Substitutions in a nanobody against the copper chaperone PCu(A)C

The surface this nanobody covers is largely nonpolar: a loop rich in proline and alanine, beside strands bearing valine and methionine. It belongs to the copper chaperone PCu(A)C of Povalibacter sp., and the sequence shown may be one domain of that protein.

Target: MKPRRSLLMAALALIALHGCGQAQGPSVTVRDAWSPAAPPGAAVVAIYGELIADRDDVLIRIRTPAADRVELHATSEENGMMKMRPVTRLELKAGTPVQLAPGGMHLMVMGLHEPIAAGGEIPVTFEFEHAGKIAVSARVNAPQ

Starting nanobody: EVQLVESGGGLVQAGGSLRLSCVASGIDKDPLPMAWYRQPPGNERDWVATIIDGGGLYADSVKGRFTVSRDNAKNTLYLQMNSLEPEDTATYYCWDIMQGIWGQGTLVTVSS

Backbone model:
């Protein structure tokens, strides 16, 4: 009498291995969020950073409790003129970083409620169609 | 390296007008958005106006009197100041929001 359940345990282990391979953490990462220092009373500040998605996604909204509104803007050249336009939907391709950088795509934070000193932070929430809400803090750099 | 140089300051009588200029040099890109600040004698710098695509934002103390504009061909930001008051006396600075860079300033004196 040796009723070994080793074959059933091996089958269960294979099933568990299939289930253990799932991704961990949010499917969009926002890295290195920062803002240039702004003087007291600034009506508009910029926020930069990097967005990286594990799967195709769409950024559909950005909010902050620190200001009246946040907009994503892109800079483009049309007929020899530079234009900044709001971007209401930003497509993210899996594995392709999106840079928010000076001279390119950026967040504009409008109507700051309180002064934000160098070394402080601006809380920002990104909302994606797939990943949902991703909250980060943008570090405010010291004046140069 | 971006450099900002303000000009157009001077002495003007109350009720008069001045146009300040801010020329961005050392880059061939759009330094948007930009702002004007002013520092009254013995005081801290105060926000005056910000230009963004599609218009300007203004401090309450200057609304209706000051207008920001841009000449893309000259890479120049302007501040048109009308109906000047002695309280407008200050050193005026332009500020590049995207880079976090100040100009050197231009003095405006409004006499009674």
């Amino acid at each position: 009498m040796k009723p070994r359940r080793s074959l059933l345990m091996a089958a269960l282990a294979l099933i568990a291995l299939h289930g253990c391979g799932q991704a961990q953490g949010p499917s969009v990462t926002v890295r290195d969020a920062w803002s240039p220092a702004a003087p007291p009373g600034a009506a508009v500040v910029a926020i930069y950073g990097e967005l990286i998605a594990d799967r195709d996604d769409v950024l559909i909204r950005i909010r902050t409790p620190a200001a009246d509104r946040v907009e994503l803007h892109a800079t483009s050249e049309e007929n020899g003129m530079m234009k900044m336009r709001p971007v209401t939907r930003l497509e993210l391709k899996a594995g392709t970083p999106v840079q928010l950088a000076p001279g390119g795509m950026h967040l504009m934070v409008m109507g700051l409620h309180e002064p934000i000193a160098a070394g402080g932070e601006i809380p920002v929430t990104f909302e994606f169609e797939h990943a949902g809400k991703i909250a980060v803090s943008a570090r405010v750099n010291a004046p140069q | 390296e971006v450099q900002l140089v303000e000009s157009g300051g001077g002495l003007v009588q109350a009720g008069g007008s001045l146009r300040l200029s801010c020329v961005a040099s050392g880059i061939d890109k759009d330094p948007l958005p930009m702002a004007w600040y002013r520092q009254p004698p013995g005081n801290e710098r105060d926000w005056v106006a910000t230009i963004i695509d599609g218009g300007g934002l203004y401090a309450d103390s200057v609304k209706g009197r000051f207008t920001v504009s841009r000449d893309n061909a000259k890479n120049t930001l302007y501040l048109q100041m009308n109906s000047l008051e002695p309280e407008d006396t200050a050193t005026y600075y332009c500020w590049d929001i995207m880079q976090g860079i100040w100009g050197q300033g231009t003095l405006v004196t409004v006499s009674s």

Every structure and binding outcome here is computed, not measured. Numbering runs sequentially along each chain rather than by an antibody scheme, and residues are the nanobody's unless marked as the target's.

Initially, Y37, W95 and W102 gather around target P39, T50 and I97 meet target V44, and L32 and P33 cover target M84. Each candidate is made from and compared with the working design, the best so far.

Are D30→F, T50→S and G100→Y together an improvement on the starting design?

Result: No, predicted binding is roughly equal, and none is kept. In CDR3, Y100 lies against target P36, which glycine only grazes, and hydrogen-bonds to the backbone of target A37. Meanwhile S50 loses most of threonine's contact with target V44, F30 stays peripheral, and the pose shifts. Gains and losses may cancel.

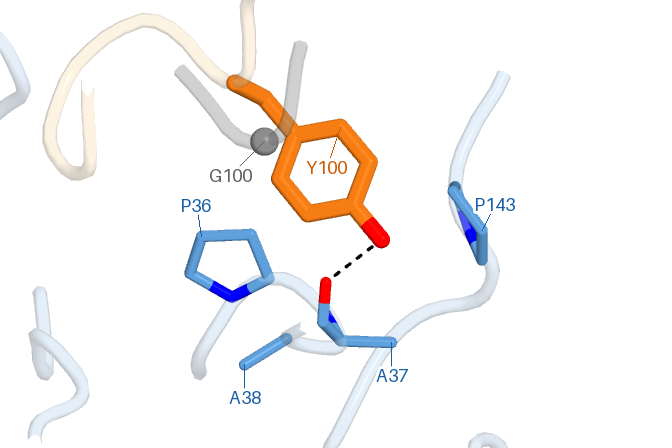
G100→Y near target P36 and A37, with the old side chain gray, the new one orange and target residues blue. Dashes in these pictures mark polar contacts in a single prediction; a bond that most other predictions lack is treated as absent in the text.

Does I97→Y weaken or strengthen binding?

Result: It weakens predicted binding, so I97 stays. This CDR3 isoleucine rests against target V44 and V45, whereas the tyrosine variant cannot be placed reliably. The ring may be too bulky for the space.

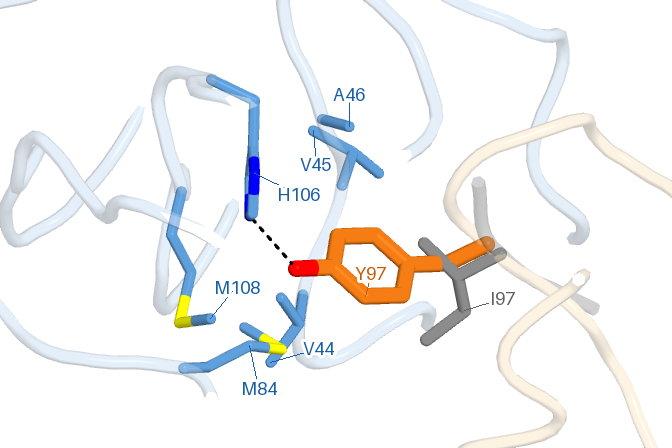
I97→Y near target V44, V45 and M108.

Should W95→V go into affinity maturation?

Result: No, it seems to undermine modelled binding. W95 in CDR3 spans target A37, A38 and P39, and with valine the binding geometry becomes uncertain. A small branched side chain probably cannot replace the broad ring against this loop.

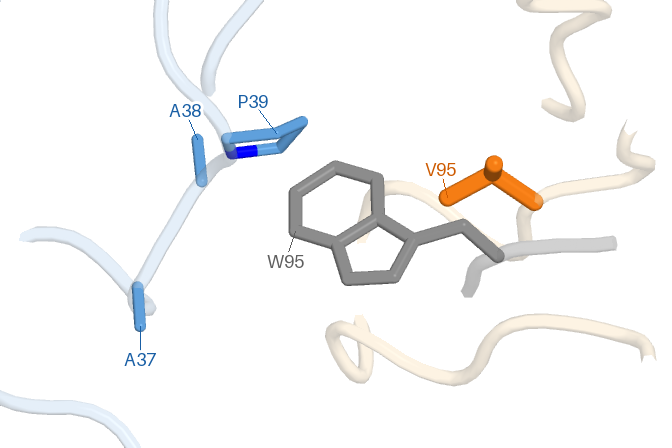
W95→V beside target A37, A38 and P39.

Does L57→Y improve on the working design?

Result: No, the two are predicted to bind about equally, and L57 stays. This CDR2 position trades a glancing contact with target V44 for an equally faint one with target R69.

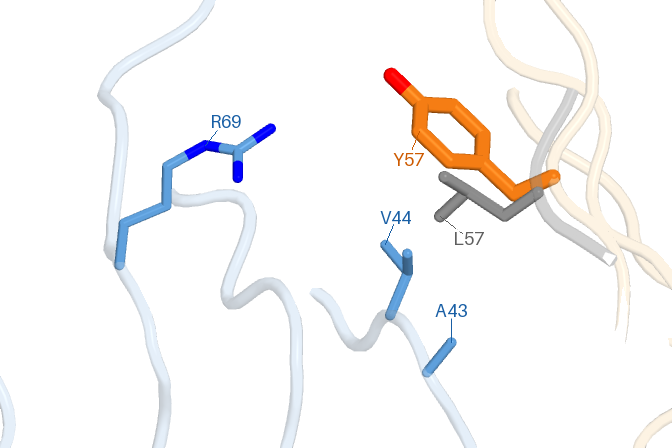
L57→Y near target A43, V44 and R69.

Is binding weaker or stronger with L32→M?

Result: Neither; computed binding is steady, and L32 stays. Both side chains reach from CDR1 to target M84, as suits an exchange of similar hydrophobic residues. Elsewhere, W47 gains contact with target G41 while D53 loses its packing against target M84.

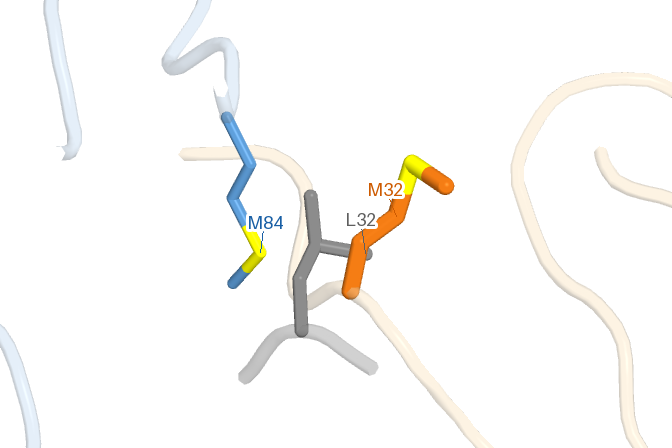
L32→M beside target M84.

Does D30→W belong in affinity maturation?

Result: Yes, it is predicted to boost binding and joins the working design. Aspartate in CDR1 skims target T75 and M82, and tryptophan still only skims the latter. Nearby L32 now settles against target M82, however, so the benefit may be indirect.

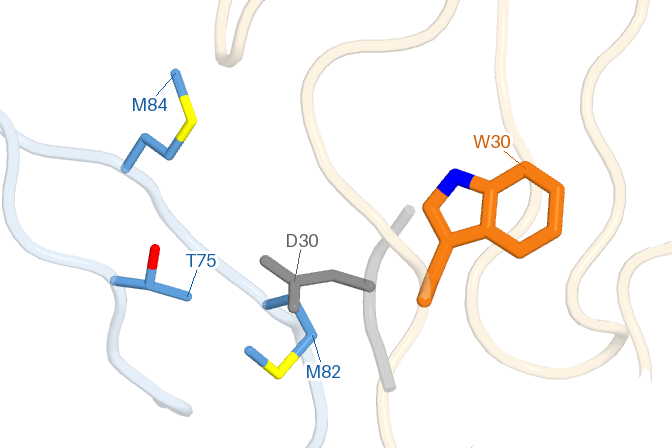
D30→W near target T75, M82 and M84.

Are P31→G, G55→S and M98→L together an improvement?

Result: Yes, predicted binding improves, and all three carry forward. L98 in CDR3 keeps methionine's backbone hydrogen bond to target Y48 and its contact with target H106, but no longer packs against the tyrosine. W95 loses target P39. Positions 31 in CDR1 and 55 in CDR2 make no lasting target contact before or after. The contacts do not explain the gain, and no single substitution can be credited.

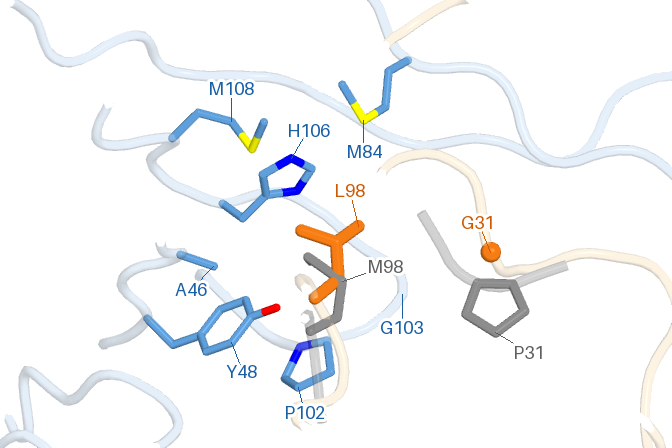
M98→L and P31→G, with target Y48, H106 and M108.

Does K29→V weaken or strengthen binding?

Result: It weakens binding in the prediction, so K29 stays. The CDR1 lysine brushes target M82, while valine has no consistent partner. So small a change in contact leaves the loss largely unexplained.

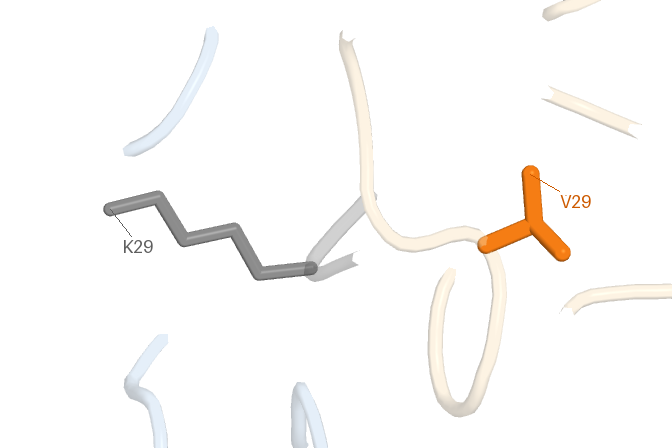
K29→V, with the old binder overlaid on the new pose and no target residue close enough to draw.

Should K29→V, I97→V and L98→I go into affinity maturation as a set?

Result: No, the set is expected to undermine binding. V97 keeps target V44 and V45 and adds target M108, I98 adds target M84 and M108, and V29 again loses touch. D53 also approaches the like-charged target E71. Since K29→V is unfavorable alone, the CDR3 substitutions cannot be judged separately.

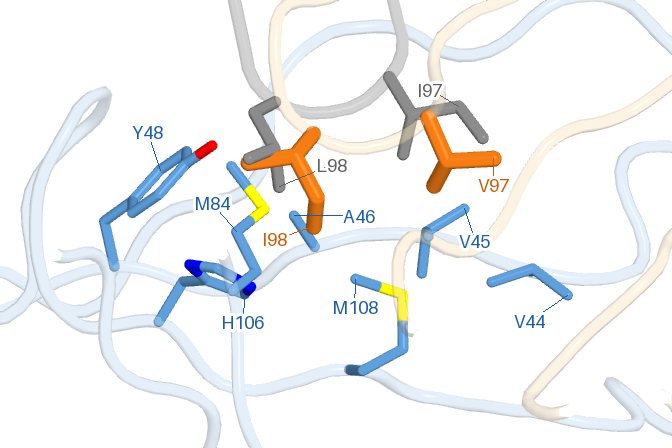
L98→I and I97→V among target V44, M84, H106 and M108.

Is L98→G an improvement on the working design?

Result: No, it is a predicted step backward and is dropped. Glycine retains the backbone hydrogen bond to target Y48 and adds one to the backbone of target G103, but has no side chain to lay against target H106. The extra bond apparently cannot repay the lost packing.

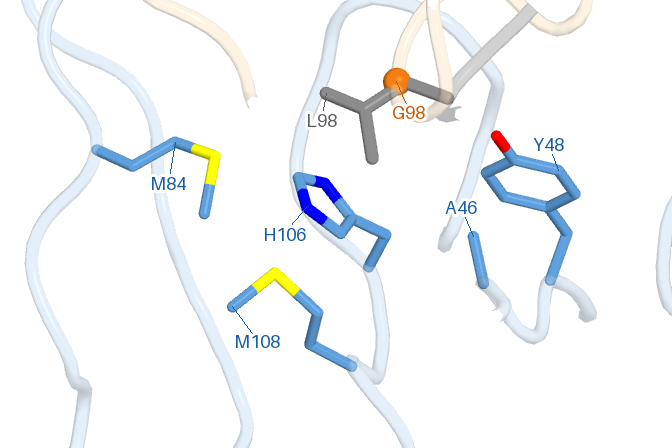
L98→G near target Y48, H106 and M108.

Does L98→K loosen or tighten binding?

Result: It greatly loosens predicted binding, so L98 stays. Leucine sits against target H106, but the lysine variant yields no dependable arrangement to inspect. The cost of burying a charge among mostly nonpolar neighbors is a plausible cause.

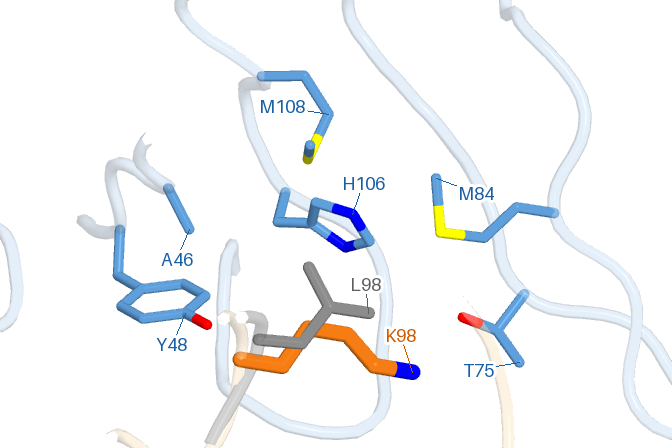
L98→K near target Y48, M84, H106 and M108.

Should G100→R go into affinity maturation?

Result: Yes, it gives a large computed boost and is kept. Where glycine hardly reaches target P36, arginine lies against it and hydrogen-bonds to the backbone of target A37. A long side chain with a donor at its tip plausibly suits this loop. Tyrosine makes similar contacts in the first candidate, where accompanying substitutions may mask a benefit. Elsewhere W95 regains target P39, while contacts with target A38 and V45 and the bond from L98 to target Y48 disappear.

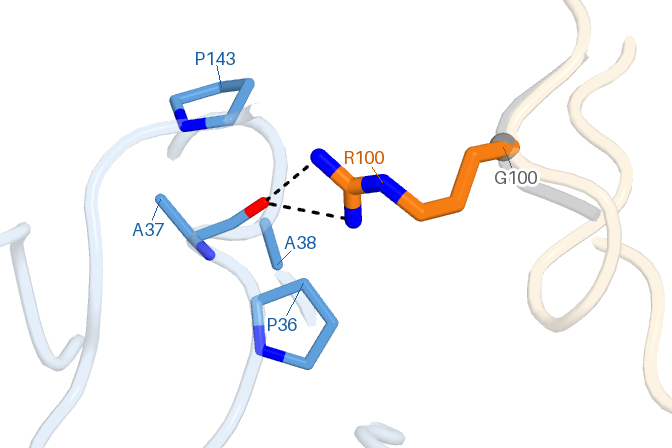
G100→R beside target P36 and A37, with the old binder overlaid on the new pose.

Is L57→Y an improvement now that R100 is present?

Result: No, it is a large predicted step backward and is dropped. Leucine lightly touches target V44 and G111. Tyrosine instead presses against target R69 and hydrogen-bonds to it, while I52 loses target M108. The new contact may pull CDR2 out of place, though the earlier neutral outcome suggests that the cost depends on the rest of the design.

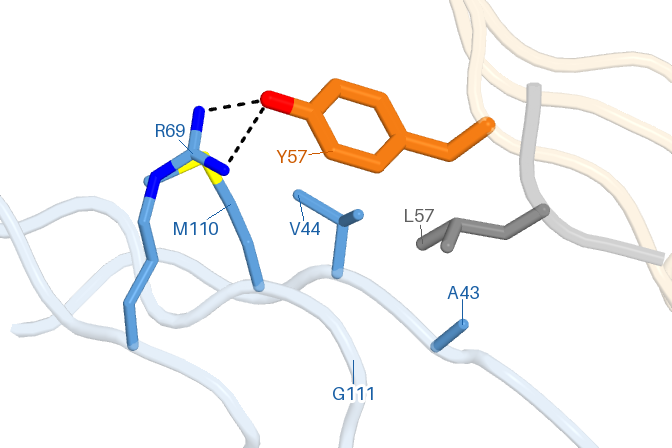
L57→Y near target V44, R69 and G111.

Does W30→D weaken or strengthen binding?

Result: It strengthens predicted binding, and the original aspartate returns to the working design. Tryptophan only grazes target M82 and K83. D30 nestles against target M81 and K83, and both D30 and D28 form backbone-to-backbone hydrogen bonds with target M82. The preference at position 30 has reversed, perhaps because intervening substitutions, such as the flexible G31, let CDR1 pair with this strand.

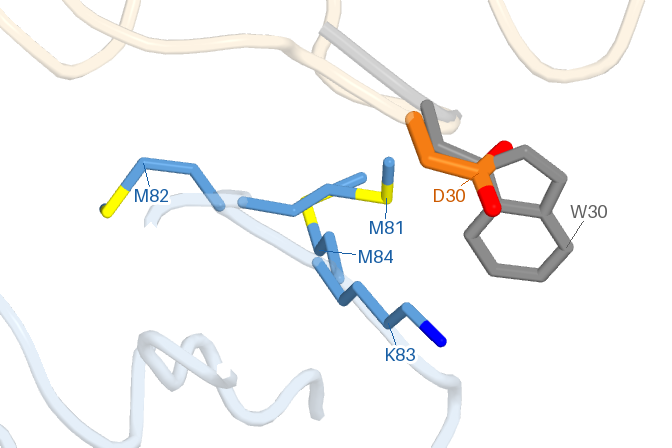
W30→D beside target M81, M82 and K83.

Does P33→A belong in affinity maturation?

Result: No, it severely undermines modelled binding. The CDR1 proline fits against target M84 and M108, which alanine scarcely reaches. I27 and D28 also lose their hold on target M82 and M81, suggesting that the ring both fills space and shapes the loop.

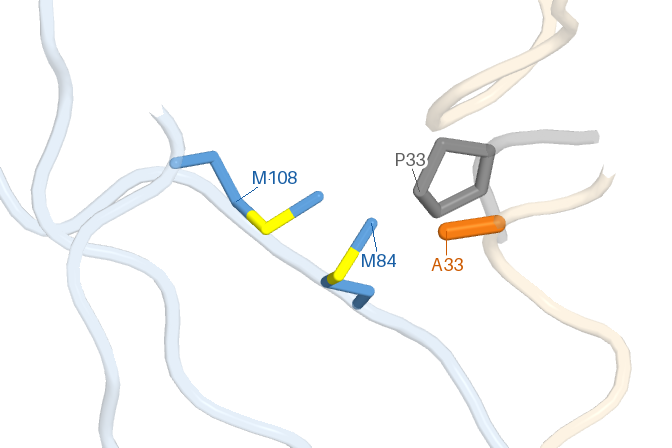
P33→A beside target M84 and M108.

Does I97→L improve on the working design?

Result: No, predicted binding declines, so I97 stays. Leucine keeps target V44 and adds target M108, so the contacts do not explain the loss. Isoleucine's branching near the backbone may fit better.

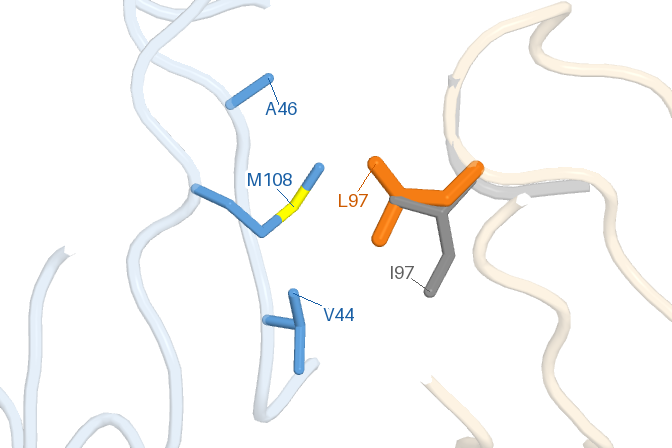
I97→L near target V44, A46 and M108.

Is binding weaker or stronger with I97→T?

Result: It is predicted to be far weaker, and I97 stays. Threonine still meets target V44, but the pose shifts. D53 gains a salt bridge with target R69, while D28 and D30 lose target M81 and D30 loses its backbone bond to target M82. A hydroxyl probably suits this nonpolar patch poorly.

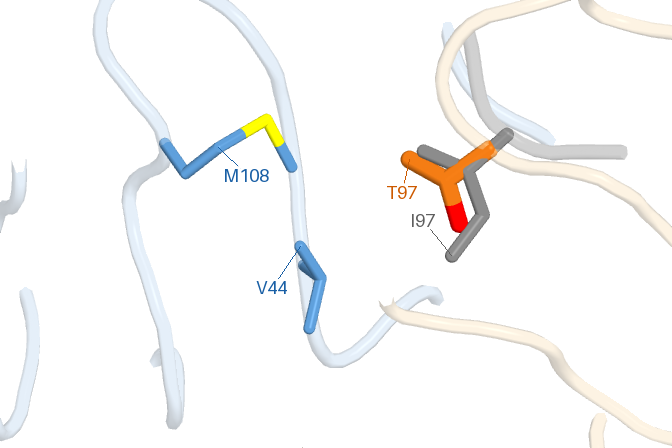
I97→T near target V44 and M108.

With D30 restored, should L57→Y go into affinity maturation?

Result: No, it is expected to undermine binding severely. Leucine skims target A43, V44 and G111, whereas tyrosine leans on target G111 and hydrogen-bonds to target R69. These added contacts do not account for the loss, though the ring may be hard to accommodate in this pose.

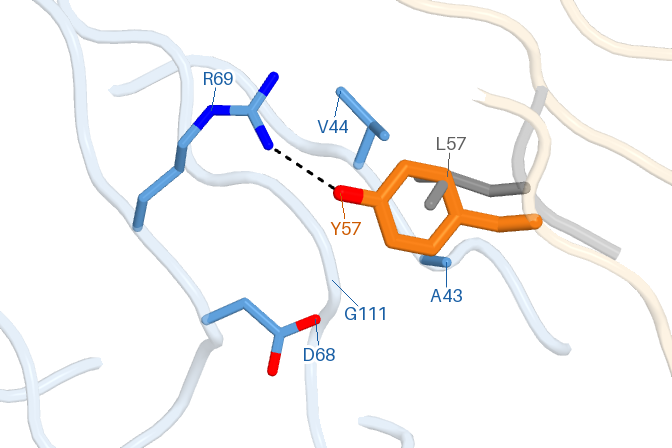
L57→Y near target V44, R69 and G111.

The best design overall carries P31→G, G55→S, M98→L and G100→R. It is predicted to bind far better than the starting nanobody, and its interface is modelled with confidence.

Final nanobody: EVQLVESGGGLVQAGGSLRLSCVASGIDKDGLPMAWYRQPPGNERDWVATIIDGSGLYADSVKGRFTVSRDNAKNTLYLQMNSLEPEDTATYYCWDILQRIWGQGTLVTVSS

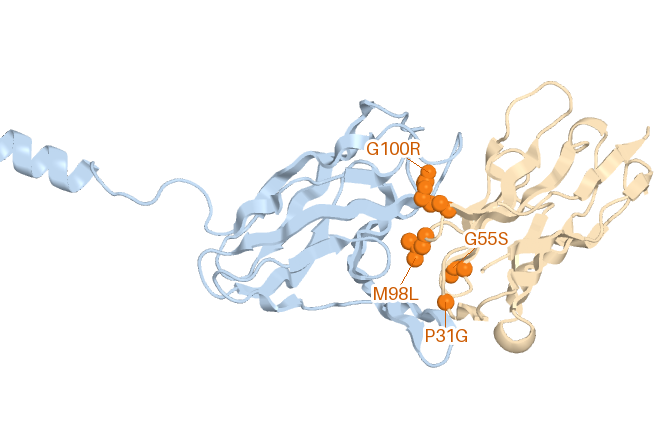
The final complex, with the target pale blue, the binder pale orange and side chains that differ from the start as orange spheres.

Against this target, the predictions favor aromatic side chains around target P39, supplied by Y37, W95 and W102, with arginine at 100 reaching target P36 and the backbone of target A37. On the nonpolar strands they favor isoleucine at 97 against target V44, leucine at 98 against target H106 and M108, and proline at 33 against target M84 and M108. In the final setting they prefer aspartate at 30, with the CDR1 backbone bonded to target M82.

The predictions disfavor shrinking 33, 95 or 98, placing tyrosine, leucine or threonine at 97, and putting lysine at 98 or valine at 29. Tyrosine at 57 is neutral at best, and it is predicted to do most harm in the designs where it gains a hydrogen bond, so an added contact alone is no sign of a better binder.